# Shaping an antibody Fv against a tail assembly chaperone

The starting design is an antibody Fv set against a tail assembly chaperone from a Caulobacteraceae bacterium.

Target: MALTREQIKAKRGVRPRVPVEVPELGGTVYVARMTARERDDFEFMVTGGKVGMPTTPKNIRAKFCTLVCVKEDGTRMFEEDDAEWIGDLDTNVVQAIVDEGFRLNGIGVNALEDATKN

Starting Fv: VH: QVQLVQSGAEVKETGESLNISCKVSGNSSRLAWDSWVRQMPGNGLEWMGRILPSRSITNYRPSFQGHVTISADKSTSTAYLQWRSLKASDTAMYYCARQELESLFSGNFPHPLAIWGQGTMVTVSS VL: EIVMTQSPLTLPVTPGAPASISCRSSQSLENPDVEISLDWYLQKPGQSPQLLIYLVSNRASGVPDRFSGSGSGTDFTLKISRVEAEDVGVYYCMQSTYLPDFGQGTRLEIK

Computed backbone of the complex, before any changes:
Amino acid sequence: MALTREQIKAKRGVRPRVPVEVPELGGTVYVARMTARERDDFEFMVTGGKVGMPTTPKNIRAKFCTLVCVKEDGTRMFEEDDAEWIGDLDTNVVQAIVDEGFRLNGIGVNALEDATKN
Amino acid sequence: QVQLVQSGAEVKETGESLNISCKVSGNSSRLAWDSWVRQMPGNGLEWMGRILPSRSITNYRPSFQGHVTISADKSTSTAYLQWRSLKASDTAMYYCARQELESLFSGNFPHPLAIWGQGTMVTVSS
Amino acid sequence: EIVMTQSPLTLPVTPGAPASISCRSSQSLENPDVEISLDWYLQKPGQSPQLLIYLVSNRASGVPDRFSGSGSGTDFTLKISRVEAEDVGVYYCMQSTYLPDFGQGTRLEIK
């Protein structure tokens, strides 16, 4: 069954999201699959952008949170600049968000960190 | 397990062309750079350049730009190092090495040359 | 181009003794936006290089804890707390915060 242009356009921003418990803060944060544009932003960050130099950005866990954290209704929770204060949160909070974000977005899947677990 | 398997040793004469290959086998990251590293006899390692096959982006050390061409074929997961005209000073061991950009270590994406090929010895006689 | 200078170039060590290898860059590898990509490799006799340390101080998978890395700015150090016979080979530092550059290598020998 072929989709129409309007059927596809109606699905803008529709993507899976999962509640993540963060008991250190007494609540839940929703984590989502990135949109195509957000995935491009992630890839730009880790490939060294236009210059083509691979990079390991500082504060990357907080920056990643700004790409994947959403409100209950699926809209973005954070702006890019929020990484500065997100990086100062409890490491367990940030890590819980990042772990689910990596899982939903297939990041680290090929790395199957099996060798590091052994 | 990811492996880089390089083409076999070459014995060539100056002025000849050459294409050596580096094939990725196993389940490797979709986003990765493949580097070429030269080791001249009795000398250390020299990074020559690299390719990001998913985007067809290349970087060259300036001293190698124009002398060699780095390319890749995504369909065969193979990177190439090519010379149009070999010089005697091209006699060396050539390694390929892979930097996986989505490899996760403690919430970080380091990009060292973590996976190396076995090397291809190239001998160029005058 | 960043010149990476290793010291010493040859390091004879008695088995069980500590070893220390210095790597200095011609300019600072500090960058406010990215981590320092300073790595260490070992090339054992007749083998391809293998990763030991990445991002200055992190051991690669399977690398014994007797290997440690440290440093900042222009000065970096690889230490081996107790050298074993299997550690023989040539050690290279490499920076890739910018376009990659290897050091000239340090050959570790058992005395």
């Amino acid at each position: 069954m072929a989709l129409t242009r309007e059927q596809i356009k109606a699905k803008r921003g529709v993507r899976p999201r999962v509640p993540v418990e963060v008991p250190e803060l007494g609540g839940t944060v929703y984590v989502a699959r990135m949109t195509a544009r957000e995935r491009d932003d992630f890839e730009f960050m880790v490939t060294g952008g236009k210059v083509g130099m691979p990079t390991t950005p500082k504060n990357i866990r907080a920056k990643f949170c700004t790409l994947v954290c959403v409100k209950e209704d699926g809209t973005r929770m954070f702006e890019e600049d929020d990484a500065e204060w997100i990086g100062d949160l409890d490491t367990n909070v940030v890590q819980a968000i990042v772990d689910e974000g990596f899982r939903l977005n297939g990041i680290g899947v090929n790395a199957l960190e099996d060798a590091t677990k052994n | 397990q990811v492996q880089l398997v390089q083409s076999g040793a070459e014995v060539k004469e100056t002025g000849e062309s050459l294409n050596i290959s580096c094939k990725v086998s196993g389940n490797s990251s979709r986003l990765a750079w493949d580097s070429w590293v030269r080791q001249m006899p009795g000398n250390g390692l020299e990074w020559m350049g690299r390719i990001l096959p998913s985007r067809s982006i290349t970087n060259y050390r300036p001293s190698f730009q124009g002398h060699v061409t780095i390319s890749a074929d995504k369909s065969t997961s193979t990177a190439y190092l090519q010379w149009r005209s070999l010089k005697a000073s091209d006699t060396a061991m050539y390694y390929c090495a892979r930097q996986e950009l989505e490899s996760l270590f403690s919430g970080n994406f380091p990009h060292p040359l973590a996976i190396w090929g076995q090397g291809t010895m190239v001998t160029v006689s005058s | 181009e960043i010149v990476m200078t290793q010291s010493p170039l040859t390091l004879p060590v008695t088995p069980g003794a500590p070893a220390s290898i210095s790597c200095r860059s011609s300019q600072s590898l500090e960058n406010p936006d990215v981590e320092i990509s300073l790595d260490w490799y070992l090339q054992k006799p007749g083998q391809s290089p293998q990763l030991l340390i990445y991002l200055v101080s992190n051991r690669a998978s399977g690398v014994p804890d007797r290997f440690s890395g440290s440093g900042s700015g222009t000065d970096f150090t690889l230490k081996i707390s107790r050298v074993e016979a299997e550690d023989v080979g040539v050690y290279y530092c490499m920076q890739s915060t910018y376009l990659p550059d290897f050091g000239q290598g340090t050959r570790l020998e058992i005395k």

Numbering is sequential along each chain; H: and L: mark the antibody's heavy and light chains, and unprefixed residues are the target's. The heavy chain covers the helix carrying Arg39, Glu43 and Thr47, while H:Phe109 lies against Phe42, Val46, Ile60, Phe102 and Ile107. The light chain holds the loop from Met53 to Lys58.

All structures and binding effects here are computed, not measured. Each mutant is built on and compared with the template, the best design so far.

## H:E102I/H:L104F/L:E35D

H:Glu102 pairs with Arg39, H:Leu104 touches Phe102, and L:Glu35 makes a backbone hydrogen bond to Thr56. Predicted affinity is lower, and the mutant cannot be placed reliably. Losing the salt bridge may contribute.

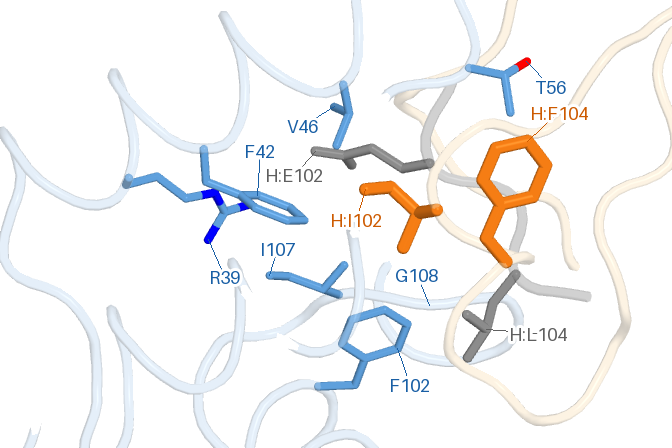
H:E102I and H:L104F near Arg39 and Phe102, with old side chains gray, new ones orange and target residues blue. Here and below, any dashes link polar atoms that lie close in one sampled model; only those that persist from model to model count as bonds in the text.

## H:R30N/H:G107R

H:Arg30 sits near the like-charged Arg39, and H:Gly107 grazes Ile60 and Arg61. The pair brings a predicted gain and becomes the template. The Fv shifts, H:Asn30 hydrogen-bonds to the Gly108 backbone, and H:Arg107 meets Gln95. Relief of charge repulsion plausibly helps, though neither mutation is tested alone.

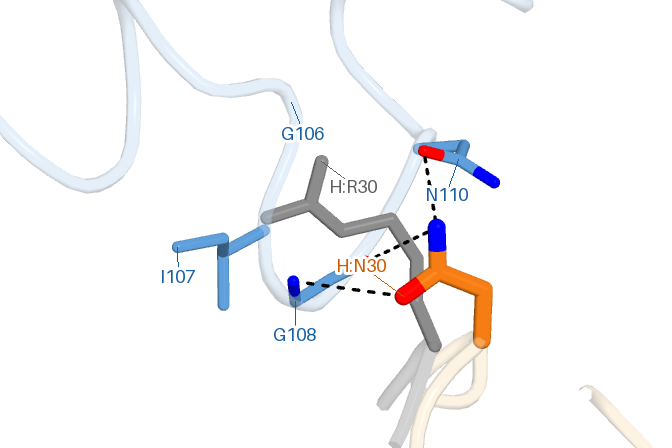
H:R30N beside Gly106 to Gly108, with the old binder laid onto the new pose.

## H:E102P/H:R107G/H:P112W

H:Glu102 now rests against Phe102 and Gly108, H:Arg107 against Gln95, and H:Pro112 has no steady partner. These mutations are predicted to diminish binding. The pose moves again, the new residues only skim the target, and H:Asn30 loses a bond to Gly108, which may explain the cost.

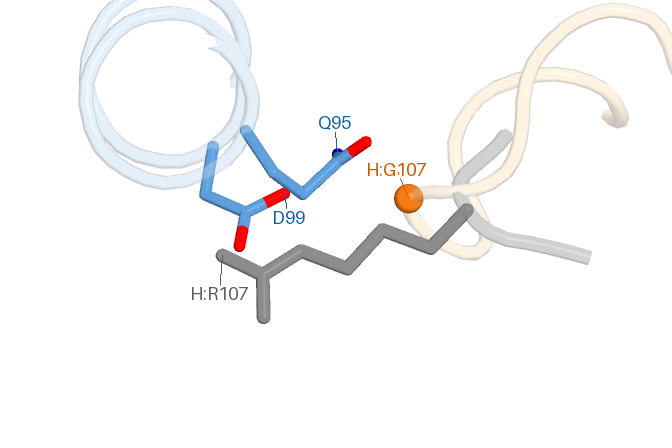
H:R107G near Gln95 and Asp99, with the old binder laid onto the new pose.

## H:L52H/L:D33Y/L:V34E

H:Leu52 brushes Thr47, L:Asp33 bonds to the Lys58 backbone, and L:Val34 lies against Pro54, Thr56 and Pro57. The predicted loss is large, with no trustworthy pose. A carboxylate may be poorly suited to that proline-rich surface.

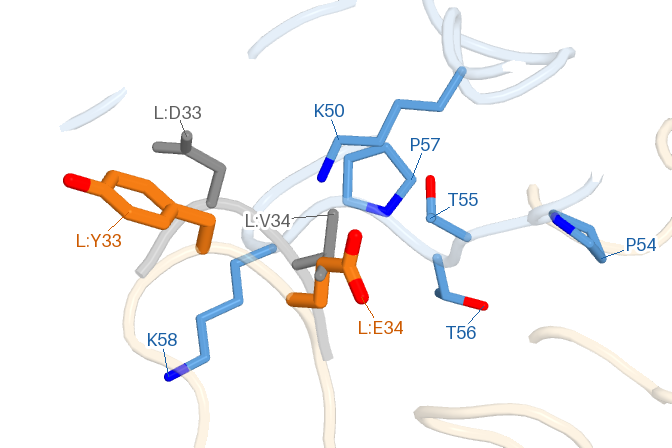
L:V34E and L:D33Y along the loop from Pro54 to Lys58.

## H:L52W/L:V34T/L:L55Y

H:Leu52 and L:Leu55 scarcely reach Thr47 and Thr56, respectively, while L:Val34 sits on the Pro54 loop. Predicted affinity is higher, and all three mutations are carried forward. H:Trp52 covers Val46 and Thr47 and hydrogen-bonds to Glu43, L:Tyr55 bonds to Thr56, and L:Thr34 keeps Pro54 and Thr56. The aromatics probably close gaps while offering polar groups.

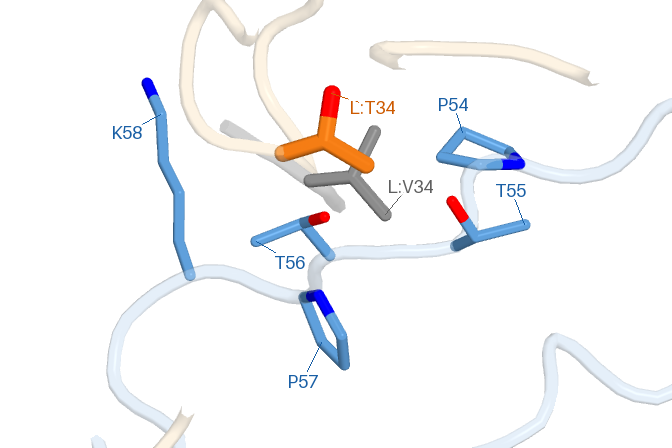
L:V34T against Pro54, Thr56 and Pro57.

## H:L31F

H:Leu31 touches Ile107. Enlarging it is predicted to be harmful. The ring adds Phe42 and Val46, but H:Leu101 loses those same residues, and H:Glu102 its bond to Val109. The phenylalanine seems to displace a neighbour from a surface already occupied.

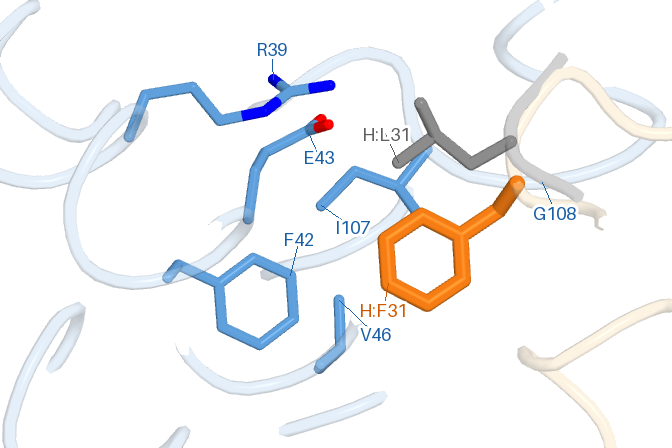
H:L31F among Phe42, Val46 and Ile107.

## H:N59F/L:T97S

H:Asn59 only grazes Val51, as L:Thr97 does Pro54 and Thr55. Predicted affinity is much lower. H:Phe59 reaches Gly49 and Lys50, L:Ser97 remains marginal, and H:Ile57 leaves Thr47. The contacts do not readily explain so large a drop.

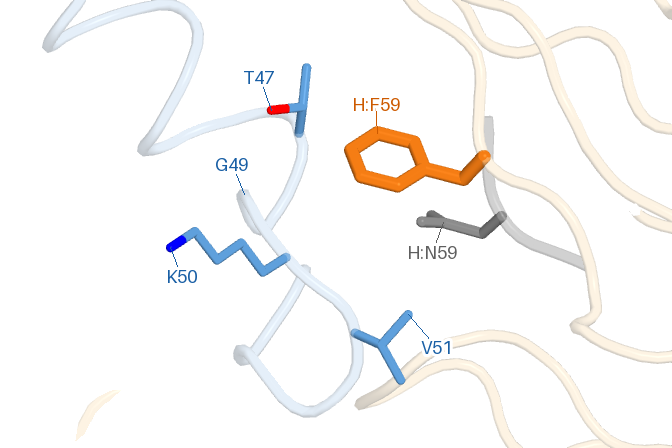
H:N59F near Gly49, Lys50 and Val51.

## H:N30D/H:S54A

H:Asn30 hydrogen-bonds to the backbone of Gly106 and Gly108, and H:Ser54 to Glu43. A large predicted loss follows, and the binding mode is uncertain. Both mutations remove side-chain hydrogen-bond donors, which backbone carbonyls and a carboxylate would presumably want.

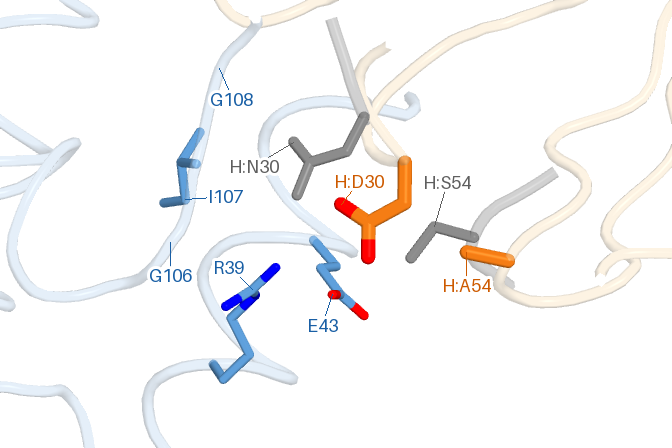
H:N30D and H:S54A near Gly106, Gly108 and Glu43.

## H:R55L/H:F105T/L:L99I

H:Arg55 forms salt bridges with Asp40 and Glu43, and L:Leu99 skims Val51 and Gly52. H:Phe105 by now fills a pocket of Phe42, Ile60, Arg61, Phe64, Val98 and Phe102. The set is predicted to diminish binding sharply, leaving no dependable pose. Losing either the charge pairing or the buried ring could be responsible.

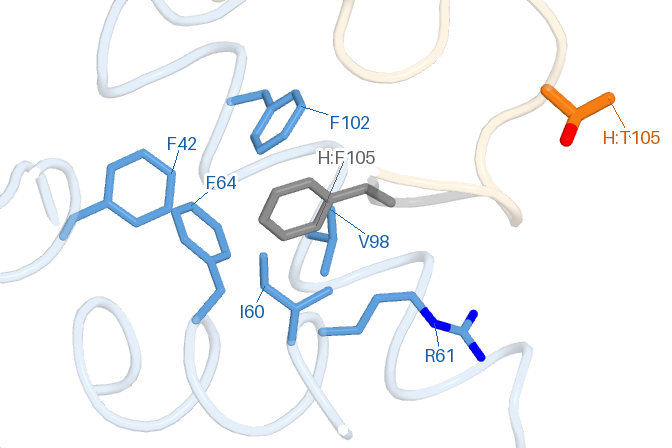
H:F105T among Phe42, Ile60, Phe64 and Phe102, with the mutant laid onto the template's pose.

## H:H111G

H:His111, which initially touched Pro54 to Thr56, no longer has a steady partner. Removing its side chain is predicted to boost binding, and this mutant becomes the template. The glycine has no steady contact either, but H:Leu104 gains Val46 while H:Arg107 leaves Gln95. The effect is probably indirect, perhaps letting CDR-H3 settle differently.

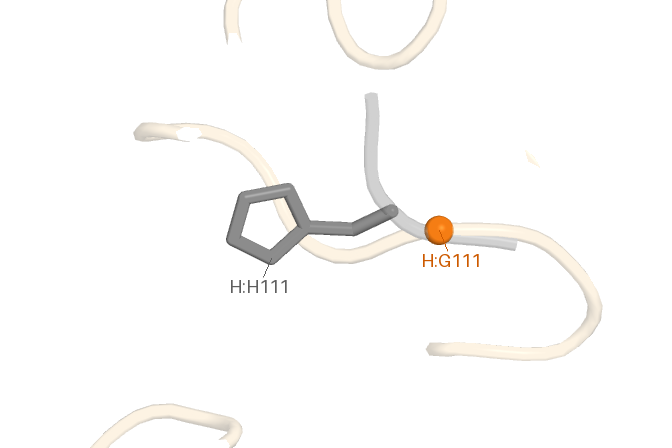
H:H111G, with no target residue close enough to draw.

## H:N30K/L:N31T

H:Asn30 bonds to Gly106 and Gly108 and touches Ile107; L:Asn31 brushes Pro54 and Lys58. Predicted affinity falls. L:Thr31 gains Pro54 packing and a backbone bond to Lys58, but H:Lys30 hardly reaches Gly106. A short, neutral amide appears to fit that backbone better.

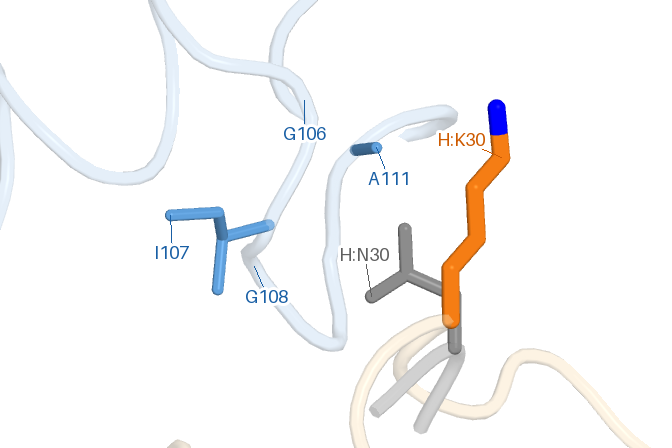
H:N30K beside Gly106, Ile107 and Gly108.

## H:S28L/H:F105I/L:Y98V

H:Ser28 grazes Val109, H:Phe105 occupies its pocket, and L:Tyr98 lies on Pro54. The combination is predicted to be very harmful. The Fv shifts, H:Leu28 finds no steady partner, L:Val98 only skims Met53, and H:Ile105 ends up outside the pocket near Gln95. As with threonine, a smaller branched side chain seems a poor substitute for the ring at H:105.

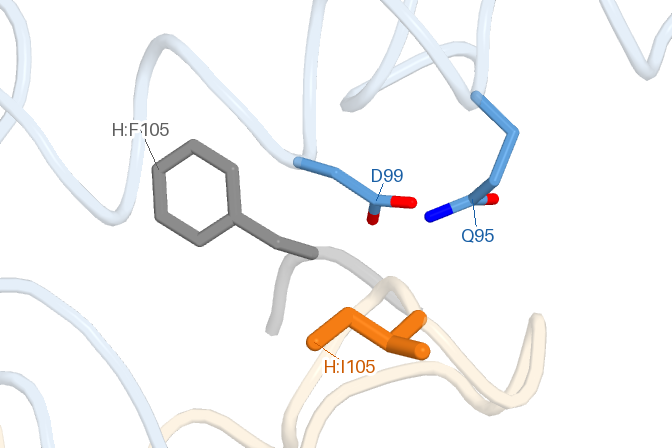
H:F105I near Gln95 and Asp99, with the old binder laid onto the new pose.

## H:S29A/H:S54R

H:Ser29 rests against Gly108, and H:Ser54 bonds to Glu43. The result is a predicted loss. H:Arg54 makes a salt bridge with Glu43 but also approaches Arg39, and H:Ala29 loosens from Gly108. Repulsion may offset the new ion pair.

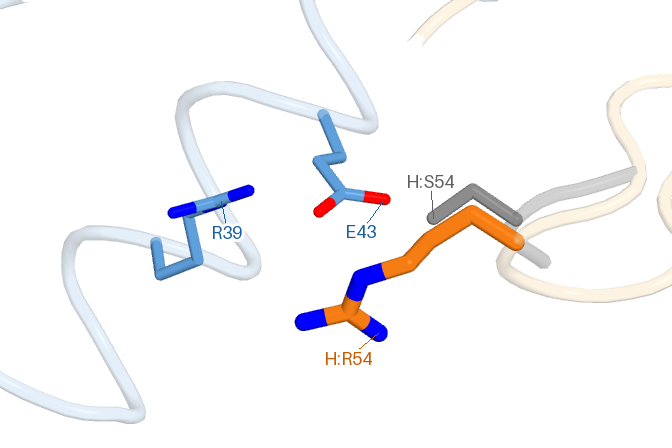
H:S54R near Arg39 and Glu43.

## H:W52I/L:T34V/L:E35D

H:Trp52 engages Glu43, Val46 and Thr47, L:Thr34 touches Pro54 and Thr56, and L:Glu35 bonds to the Thr56 backbone beside Lys58. Predicted affinity drops steeply. L:Val34 keeps the same partners, but H:Ile52 retains only Thr47 and L:Asp35 only Lys58. The missing hydrogen bonds and indole packing are the likely causes.

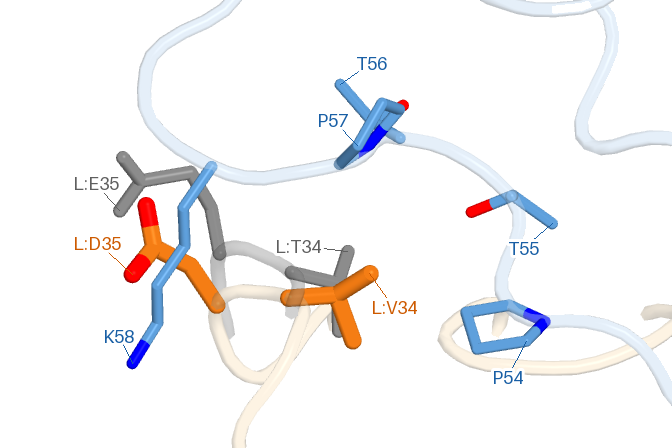
L:T34V and L:E35D along Pro54 to Lys58.

## H:I57S/L:D33S/L:Y55V

H:Ile57 covers Phe44 and Thr47, L:Asp33 bonds to the Lys58 backbone, and L:Tyr55 touches Thr56. Here the predicted loss is large. L:Ser33 preserves the backbone bond, whereas H:Ser57 loses steady contact and L:Val55 scarcely reaches Thr56. Both of these side chains are probably too short.

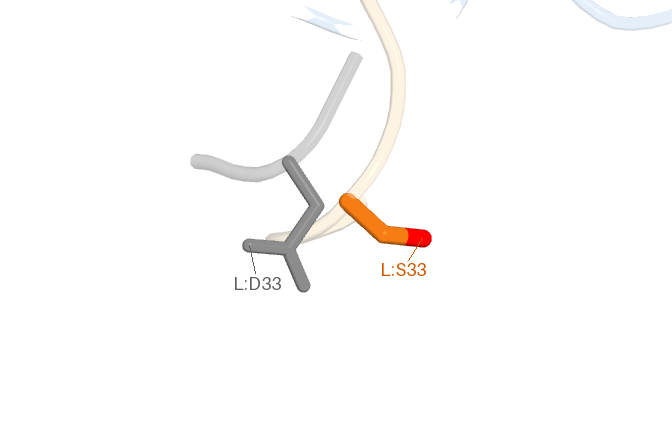
L:D33S, with no target residue close enough to draw.

## H:S29T/H:E102S

H:Ser29 and H:Glu102 both touch Gly108, and the glutamate bonds to the Val109 backbone. The pair is predicted to diminish binding. Both replacements make only glancing contact, and H:Asn30 loses its bonds to Gly106 and Gly108, suggesting that these residues hold the loop cooperatively.

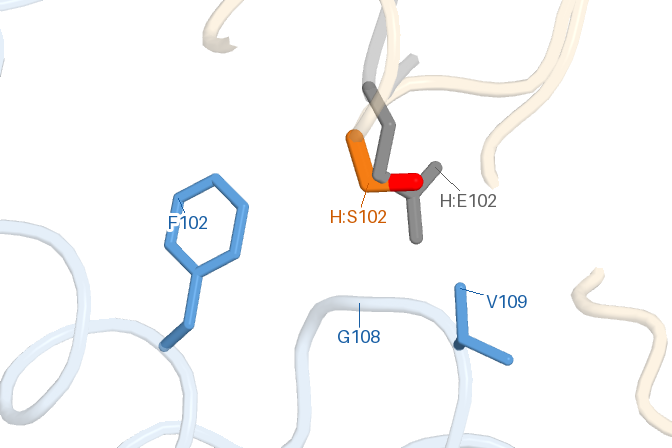
H:E102S near Phe102, Gly108 and Val109.

## The final design and what the target wants

The best design carries H:R30N/H:L52W/H:G107R/H:H111G/L:V34T/L:L55Y. Its predicted affinity is much higher than the starting design's, and its interface is modelled with confidence.

Final Fv: VH: QVQLVQSGAEVKETGESLNISCKVSGNSSNLAWDSWVRQMPGNGLEWMGRIWPSRSITNYRPSFQGHVTISADKSTSTAYLQWRSLKASDTAMYYCARQELESLFSRNFPGPLAIWGQGTMVTVSS VL: EIVMTQSPLTLPVTPGAPASISCRSSQSLENPDTEISLDWYLQKPGQSPQLLIYYVSNRASGVPDRFSGSGSGTDFTLKISRVEAEDVGVYYCMQSTYLPDFGQGTRLEIK

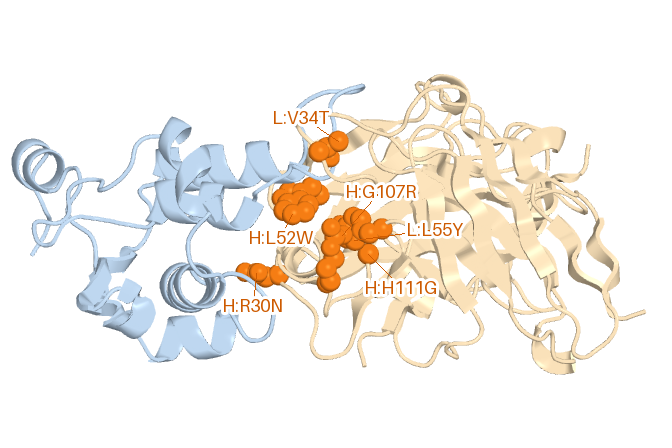
The final complex, with the target pale blue, the binder pale orange and side chains that differ from the start as orange spheres.

Most mutations were tested in groups, so individual preferences are inferences. The predictions favor an aromatic ring at H:105 in the pocket lined by Phe42, Ile60, Phe64 and Phe102, with leucines at H:31, H:101 and H:104 covering nearby hydrophobic surface. Along the helix, they favor H:Arg55 against Asp40 and Glu43, hydrogen-bond donors for Glu43 at H:Trp52 and H:Ser54, and H:Ile57 over Phe44 and Thr47.

The target's loops appear to want backbone recognition: H:Asn30 and H:Glu102 for Gly106 to Val109, and L:33 and L:Glu35 for Lys58 and Thr56. L:Tyr55 and L:Tyr98 add packing, and glycine is preferred to histidine at H:111.

The predictions argue against charge at H:30, further positive charge near Arg39, extra bulk at H:31, and shrinking the aromatics that carry the interface.